Side-chain replacements in a minibinder against ribosome-binding factor A

The target is ribosome-binding factor A from Gammaproteobacteria: MQGVDRTRRVAQAIAEELPAALREVKDPRVTGLITIHGVTVSRDLGVAKVRFDVLGGADTAAAVAGLHHAAGFLRSRLATALRLRRMPELRFELDPPSRIEDLLRRIGAEGGAA

The starting binder is: QEERLSPARYRRILRQLLEKKRQLRDYLNKRLREIFRKRGLKPDSPKGKRIYRIGKKAIEAYIERKVRKQLELAPSGGYVDELMREIRAQ

This is the structural model for those sequences.
């Protein structure tokens, strides 16, 4: 199916370029270390669903809001960088929070007992 | 059909992943040091040294998983193992 190959290629291109574009976001709510977990593009190329998490920063809810606010800028930046005539709308979805900070807290607390 | 990575694209992917690794390591090491400070853990004590080693090992394992996950999103084809070897060497 031609459409499946095209959606996968667009998703991969977005995933490869998005980290560079994210460094250009100036919204002060977008802080911390953003890791992209996956990009899925709808069959009509209308929507790109971007799964991510945030490590650090003051507030993950604020980071999500900041990314949604920056979505138009990111869409335009990616369209130019990837030379896409049909650039999907970006929708950012937060994956479950990273457990690494919880693990470090547990190690520190349990270290007192062990 | 697998696309061949140009040398420039290979270096760009490697540079991006090394920067991600450095950022994650710096942040998580800072968090580990903050836990020591908040708990009053003595870094030169046997307990402090043990906690530090366990924490650093967990941090490095986490970084490797995140870097590999990001690498697998890129069209790197048969270069995944080679890129991971270069990343681990840094």
């Amino acid at each position: 199916m031609q459409g499946v190959d095209r959606t996968r290629r667009v998703a991969q291109a977005i995933a490869e370029e998005l980290p560079a574009a994210l460094r250009e976001v100036k919204d002060p709510r977008v802080t911390g270390l953003i890791t992209i977990h996956g990009v899925t593009v709808s069959r009509d190329l209308g929507v790109a669903k971007v799964r991510f998490d945030v490590l650090g920063g003051a507030d993950t809810a604020a980071a999500v809001a900041g990314l949604h606010h920056a979505a138009g800028f990111l869409r335009s930046r990616l369209a130019t960088a990837l030379r896409l005539r049909r650039m999907p709308e970006l929708r950012f979805e937060l994956d479950p929070p990273s457990r690494i900070e919880d693990l470090l807290r547990r190690i520190g607390a349990e270290g007192g007992a062990a | 059909q697998e696309e061949r990575l140009s040398p420039a694209r290979y270096r760009r992917i490697l540079r991006q992943l090394l920067e991600k690794k450095r950022q994650l390591r710096d942040y998580l090491n800072k968090r580990l040091r903050e836990i020591f400070r908040k708990r009053g853990l003595k870094p030169d004590s046997p307990k402090g040294k043990r906690i530090y080693r366990i924490g650093k090992k967990a941090i490095e394992a986490y970084i490797e998983r995140k870097v590999r996950k990001q690498l697998e999103l890129a069209p790197s084809g048969g270069y995944v193992d080679e890129l991971m070897r270069e990343i681990r060497a840094q």

All structures and binding outcomes described here are computer predictions, not measurements.

In step 1, the binder replacements L28->K/R50->K are predicted to bind worse than the parent, the best design so far. L28, on the binder's first helix, rests against target L55 and I100, while R50, on the second, only grazes target A114. The variant cannot be placed confidently. A charge beside two hydrophobic side chains is the likelier cost, although neither replacement is tested alone.

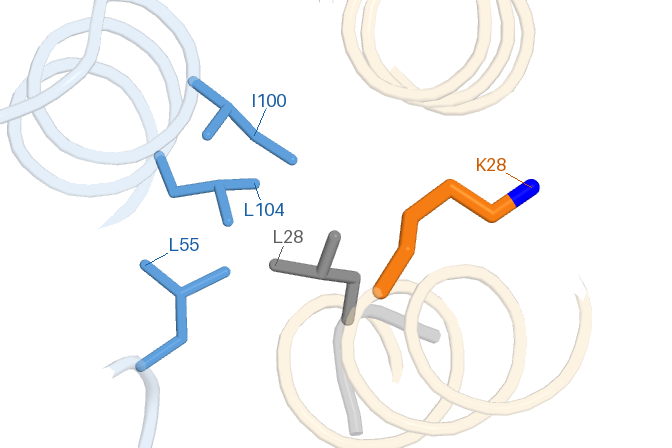
L28->K with target L55, I100 and L104, showing the old side chain in gray, the new one in orange and target residues in blue. Throughout, dashed lines are the polar contacts of just the one model drawn; the description keeps to bonds found in a majority of the models.

Step 2, R12->A, is disfavored by the calculation. In the parent, this first-helix arginine forms salt bridges with target E16 and E17. Alanine has neither the reach nor the charge to do so, which may be why no reliable pose emerges.

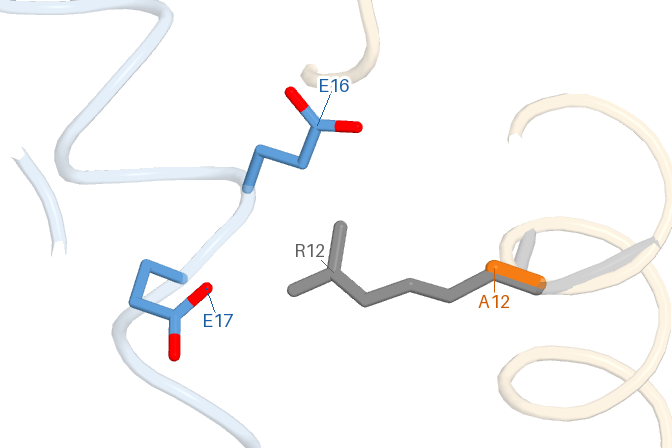
R12->A overlaid on the parent's pose, with target E16 and E17.

R31->H, in step 3, is expected to reduce affinity. Binder R31 pairs with target E101 but also lies near the like-charged target R105. Histidine is shorter and mostly neutral, so losing the salt bridge plausibly outweighs any relief from repulsion. The variant's placement is uncertain.

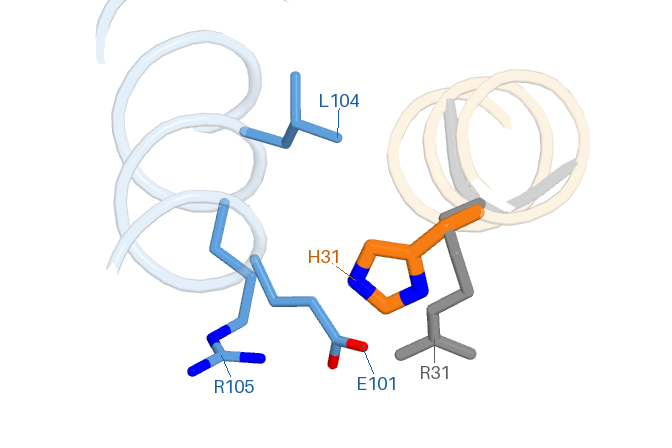
R31->H overlaid on the parent's pose, with target E101, L104 and R105.

Step 4 introduces L24->F/Y27->Q, which is expected to hurt. Both original first-helix residues touch target L33, and Y27 also covers target L55, G56 and E101, hydrogen-bonding to the last. Glutamine lacks that broad ring, and phenylalanine may crowd L33. With no dependable pose, both explanations remain open.

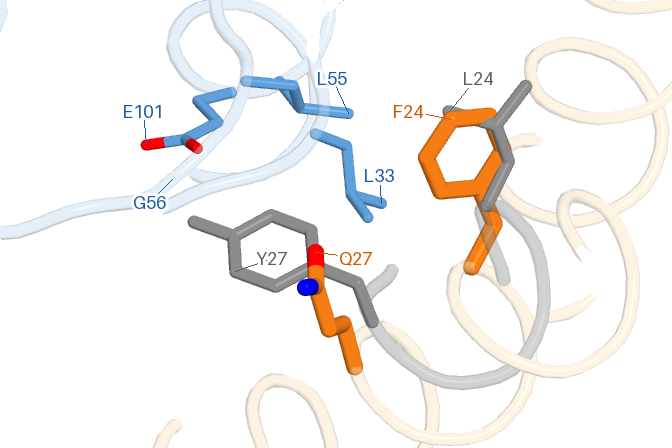
L24->F/Y27->Q overlaid on the parent's pose, with target L33, L55, G56 and E101.

In step 5, L73->N is predicted to be harmful. L73 ends the binder's second helix and lies against target A15, on a helix, and H37 and G38, on a strand. The asparagine variant has no well-defined position, and a shorter, polar side chain probably fills this spot poorly.

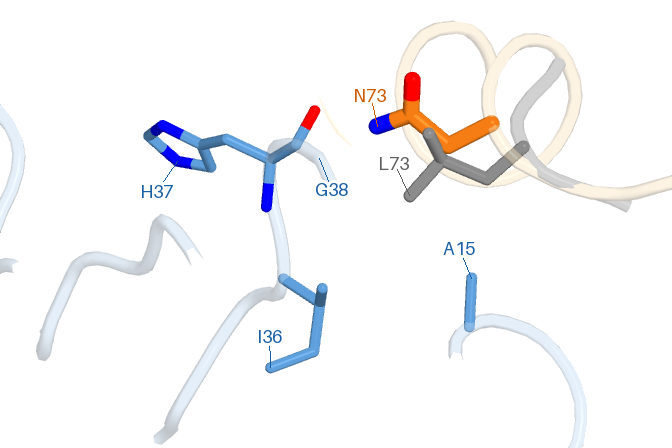
L73->N overlaid on the parent's pose, with target A15, I36, H37 and G38.

Step 6, E19->T/R50->Q, is predicted to be harmless, though not an improvement, and the parent is kept. Binder position 19 has no persistent target contact with either residue, and glutamine at 50 gives up only a marginal touch on target A114. This suggests that position 28 was the problem in step 1.

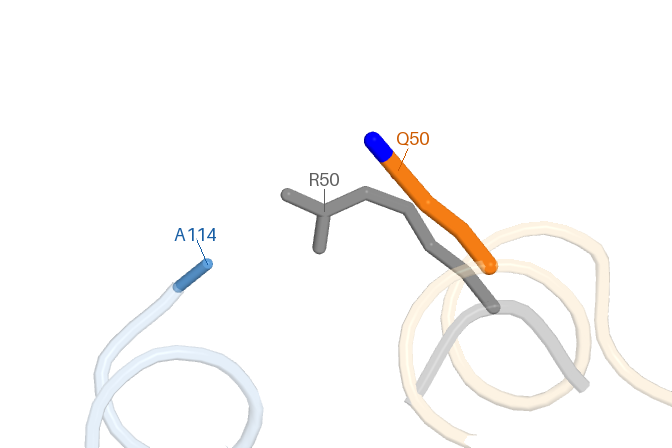
R50->Q with target A114.

The calculation disfavors step 7, L28->P/K66->Y, and yields no trustworthy complex. Binder K66, on the second helix, hydrogen-bonds to target H37 and forms a salt bridge with target D53, which tyrosine cannot reproduce. Proline may distort the first helix where L28 meets target L55 and I100. Either could account for the result.

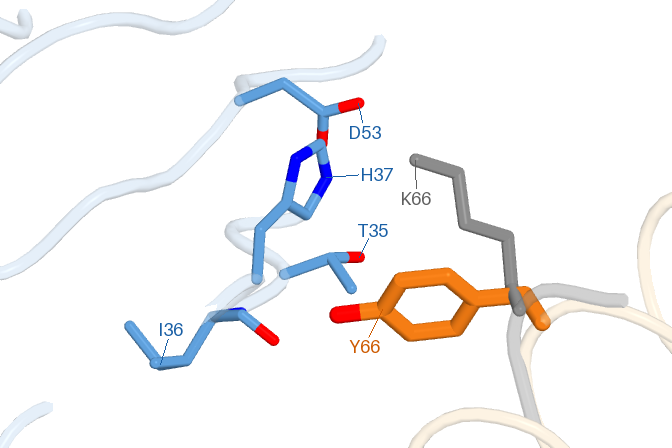
K66->Y overlaid on the parent's pose, with target T35, I36, H37 and D53.

In step 8, the R31->V/Y62->N variant is predicted to bind worse. Valine cannot form the salt bridge to target E101. Binder Y62, on the second helix, hydrogen-bonds to target S98 and leans on target I100, and asparagine is probably too short to do both. The new pose is unresolved, as is each replacement's share of the loss.

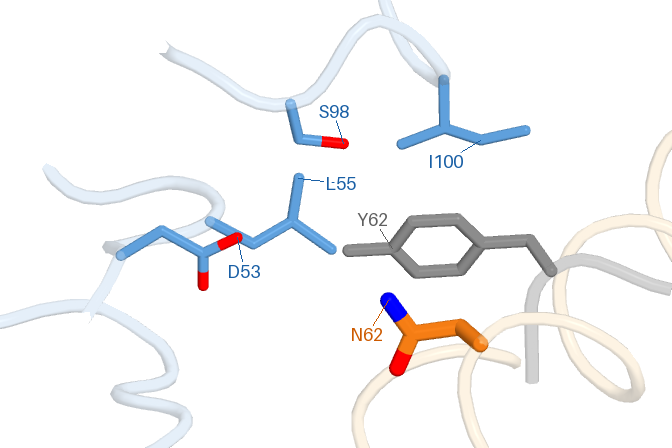
Y62->N overlaid on the parent's pose, with target D53, L55, S98 and I100.

Y27->N/Y62->V, in step 9, is expected to reduce affinity. It removes the binder's aromatic contacts with target L33, L55 and I100, along with the hydroxyls that bond to target E101 and S98. The smaller side chains presumably leave gaps, although the model is too uncertain to show them.

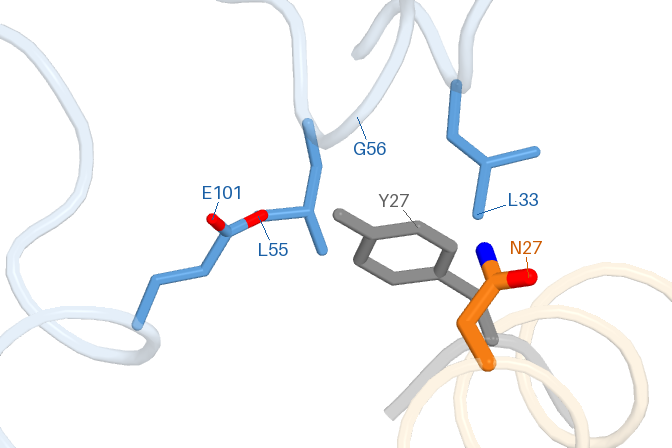
Y27->N overlaid on the parent's pose, with target L33, L55, G56 and E101.

Step 10 makes the conservative replacements Y62->F/L73->M and is expected to hurt. Phenylalanine retains a ring but cannot hydrogen-bond to target S98, while methionine swaps a branched side chain for a flexible one beside target A15, H37 and G38. No convincing pose results, so hydrophobic character alone seems insufficient at one or both positions.

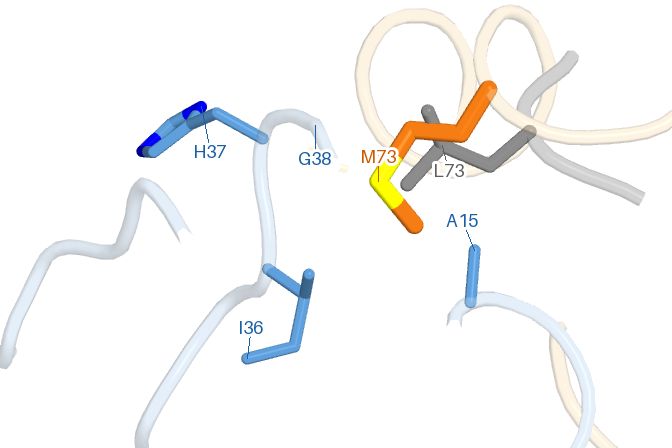
L73->M with target A15, I36, H37 and G38.

In step 11, K20->Q is disfavored by the calculation. This first-helix lysine donates a hydrogen bond to the backbone of target I34, in a strand. Glutamine is also a donor but is shorter and uncharged, and may hold that backbone less well. Its complex is not reliably modelled.

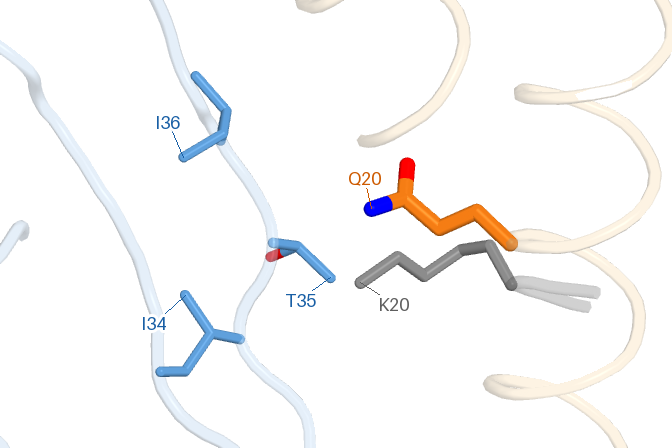
K20->Q with target I34, T35 and I36.

Step 12, A74->I, is predicted to bind far better and becomes the new parent. The alanine, in the loop after the binder's second helix, makes no lasting target contact, whereas isoleucine reaches target A15 and E16. Binder Y62 also settles against target S98. The larger nonpolar side chain probably extends the patch begun by L73, adding buried surface at the edge of the interface.

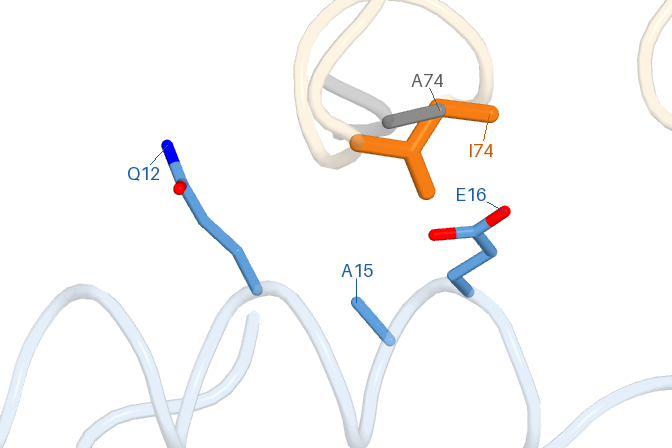
A74->I with target Q12, A15 and E16.

In step 13, L28->M/L73->W is expected to reduce affinity sharply, and the variant cannot be positioned with confidence. In the parent, L73 fits against target A15, I36, H37 and G38, where tryptophan may be too bulky. Methionine remains hydrophobic, as suits target L55 and I100, but its own effect is not isolated.

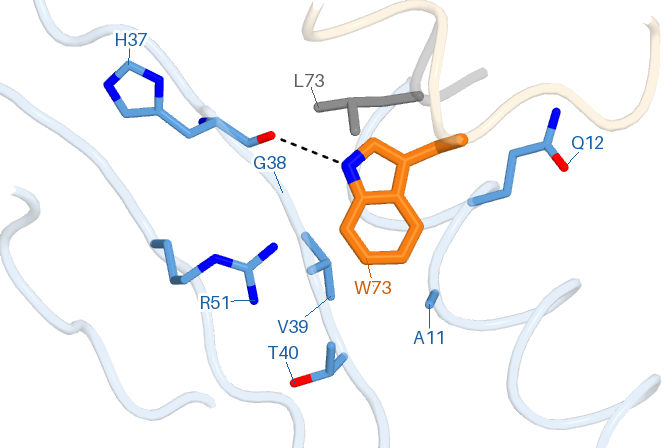
L73->W with target A11, Q12, H37, G38, V39, T40 and R51.

Step 14, L41->Y, leaves predicted binding about the same and is not retained. The leucine, in the loop between the binder's helices, touches target G108 and G111. Tyrosine stays on G108 and hydrogen-bonds to its backbone but loses G111, in what appears to be an even trade.

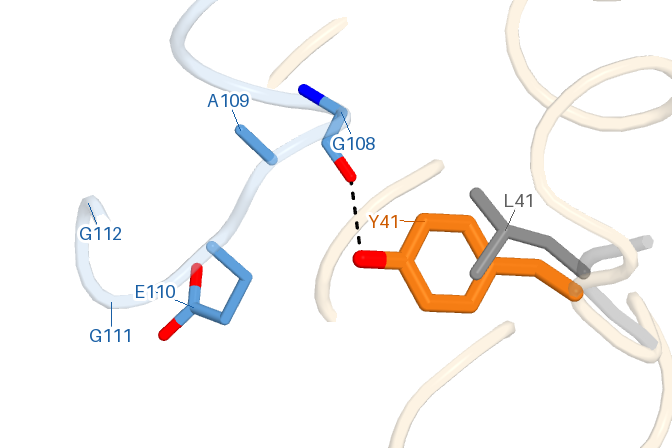
L41->Y with target G108, A109, E110, G111 and G112.

L28->W, in step 15, is predicted to be harmless, with no clear benefit, so the parent stands. Tryptophan keeps the contacts with target L55 and I100 and adds E101 and L104, and binder K20 gains a hydrogen bond to target T35. However, binder Y27 loses its hold on target L33 and E101, including its hydrogen bond. The site evidently accommodates a large hydrophobic residue, but the neighbor's losses may cancel the gain.

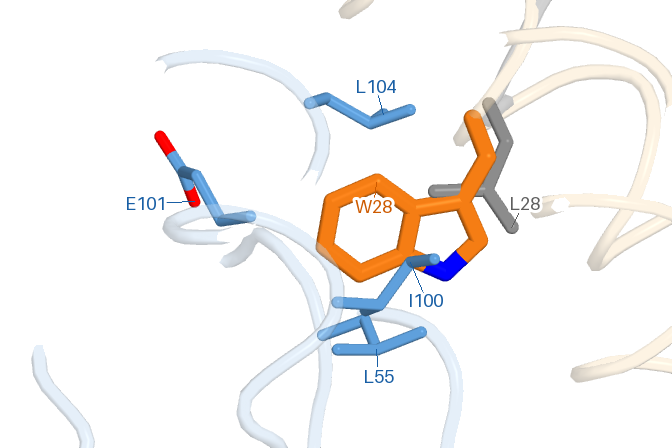
L28->W with target L55, I100, E101 and L104.

Step 16, K38->E/I54->K, is expected to enhance affinity greatly, and both replacements are carried forward. At position 54, on the binder's second helix, lysine preserves the isoleucine's contact with target I107 and adds a salt bridge to target E110. Its long hydrocarbon stem and charged tip suit these adjacent nonpolar and acidic residues. Position 38, on the first helix, goes from no consistent contact to brushing target A114, and binder A58 now meets target L103. The salt bridge is the most visible explanation, but the two replacements are not tested separately.

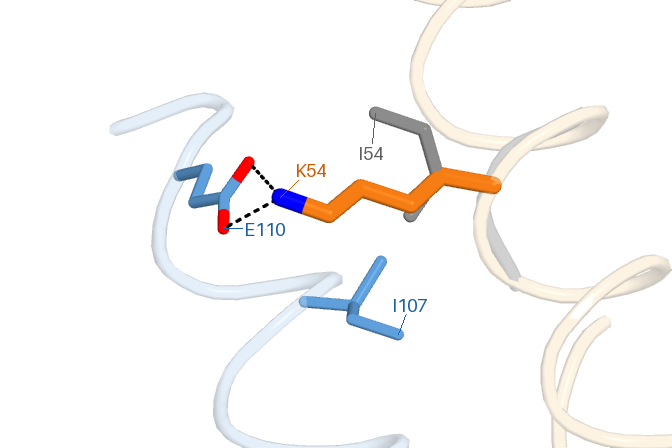
I54->K with target I107 and E110.

In step 17, I35->T is predicted to be very harmful. This first-helix isoleucine sits against target L104 and R105, whereas threonine only skims L104 and G108. Binder I51 and K66 pick up contacts with target G111 and T35, respectively, but the salt bridge from binder R12 to target E16 and the contact of binder A58 with target L103 disappear. A smaller, more polar residue probably leaves L104 poorly covered and lets the binder shift.

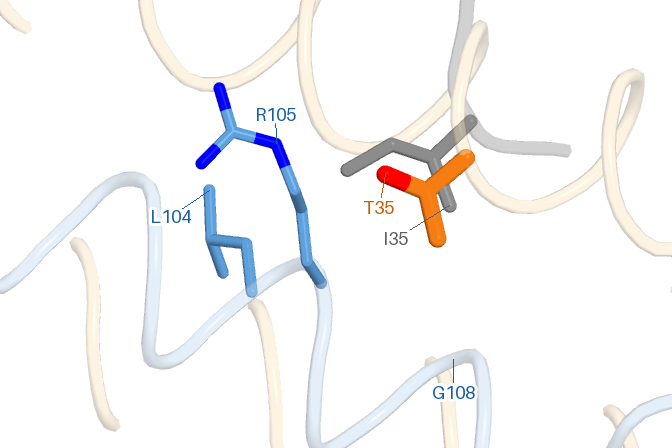
I35->T with target L104, R105 and G108.

Step 18, R39->F, is expected neither to help nor to hurt, and is not adopted. Near the end of the binder's first helix, the arginine hydrogen-bonds to the backbones of target G108 and G112 and touches G108, A109 and A114. Phenylalanine gives up those bonds but lies against G108, A109 and G112, while binder I51 gains target G111. Nonpolar contact with these small residues seems to compensate.

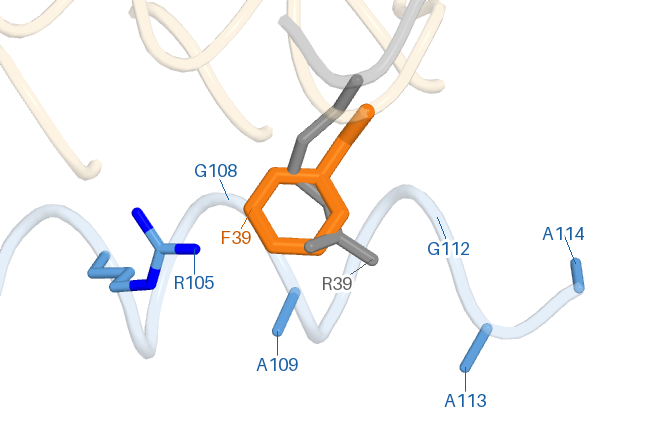
R39->F with target R105, G108, A109, G112, A113 and A114.

The Y27->L/Y62->V variant of step 19 is predicted to bind far worse. Leucine keeps target L55 and G56 but loses L33 and E101, hydrogen bond included, and valine keeps target I100 but loses S98. Binder L24 and I51 gain contacts with target L33 and G111, respectively, while hydrogen bonds from binder Q16 to the target E16 backbone and from binder K66 to target H37 are lost. Smaller aliphatic residues apparently cannot span what the tyrosines cover, though the cost cannot be divided between them.

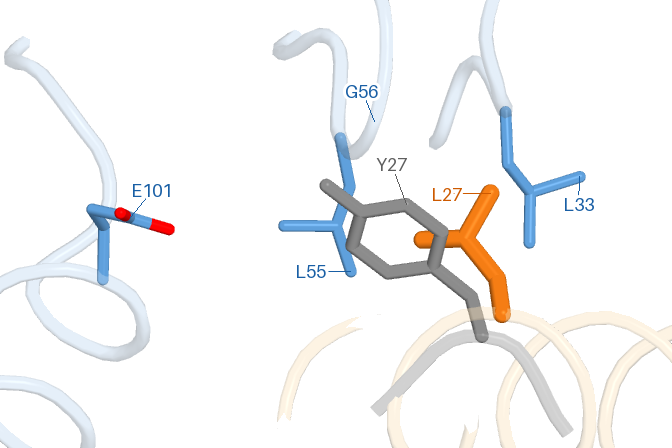
Y27->L with target L33, L55, G56 and E101.

The best design comes from step 16 and carries K38->E/I54->K/A74->I. It has a confidently modelled interface and is predicted to bind far better than the starting binder.

Its sequence is: QEERLSPARYRRILRQLLEKKRQLRDYLNKRLREIFRERGLKPDSPKGKRIYRKGKKAIEAYIERKVRKQLELIPSGGYVDELMREIRAQ

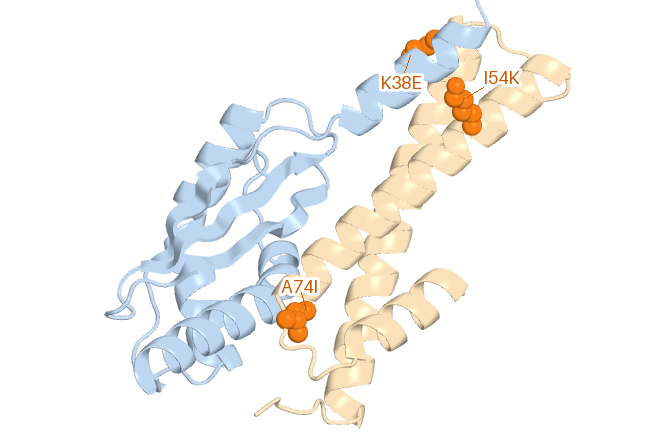
The final complex, with the target in pale blue, the binder in pale orange and the side chains that differ from the start as orange spheres.

For this target, the predictions favor a hydrophobic center: binder L28 against target L55 and I100, and binder I35 against target L104. They also favor keeping tyrosines at binder positions 27 and 62, facing target L33, L55 and E101, and target S98 and I100, although these were only replaced alongside other residues. At one end of the interface, leucine at 73 and isoleucine at 74 suit the surface around target A15, E16, H37 and G38.

Around this center, the calculation favors long, positively charged binder side chains: R12 for target E16, R31 for target E101 and K20 for the target I34 backbone. Paired replacements also support K66 for target D53 and H37, and K54, accompanied by E38, for target E110. Binder positions 19, 39, 41 and 50 tolerate at least one alternative. The predictions argue against shortening or neutralizing the charged contacts, shrinking the tyrosines, or placing polar residues at 35 or 73 and probably 28. Added bulk is expected to help at 74, where it reaches unused target surface, but brings no predicted gain at 28, where it costs a neighbor its contacts.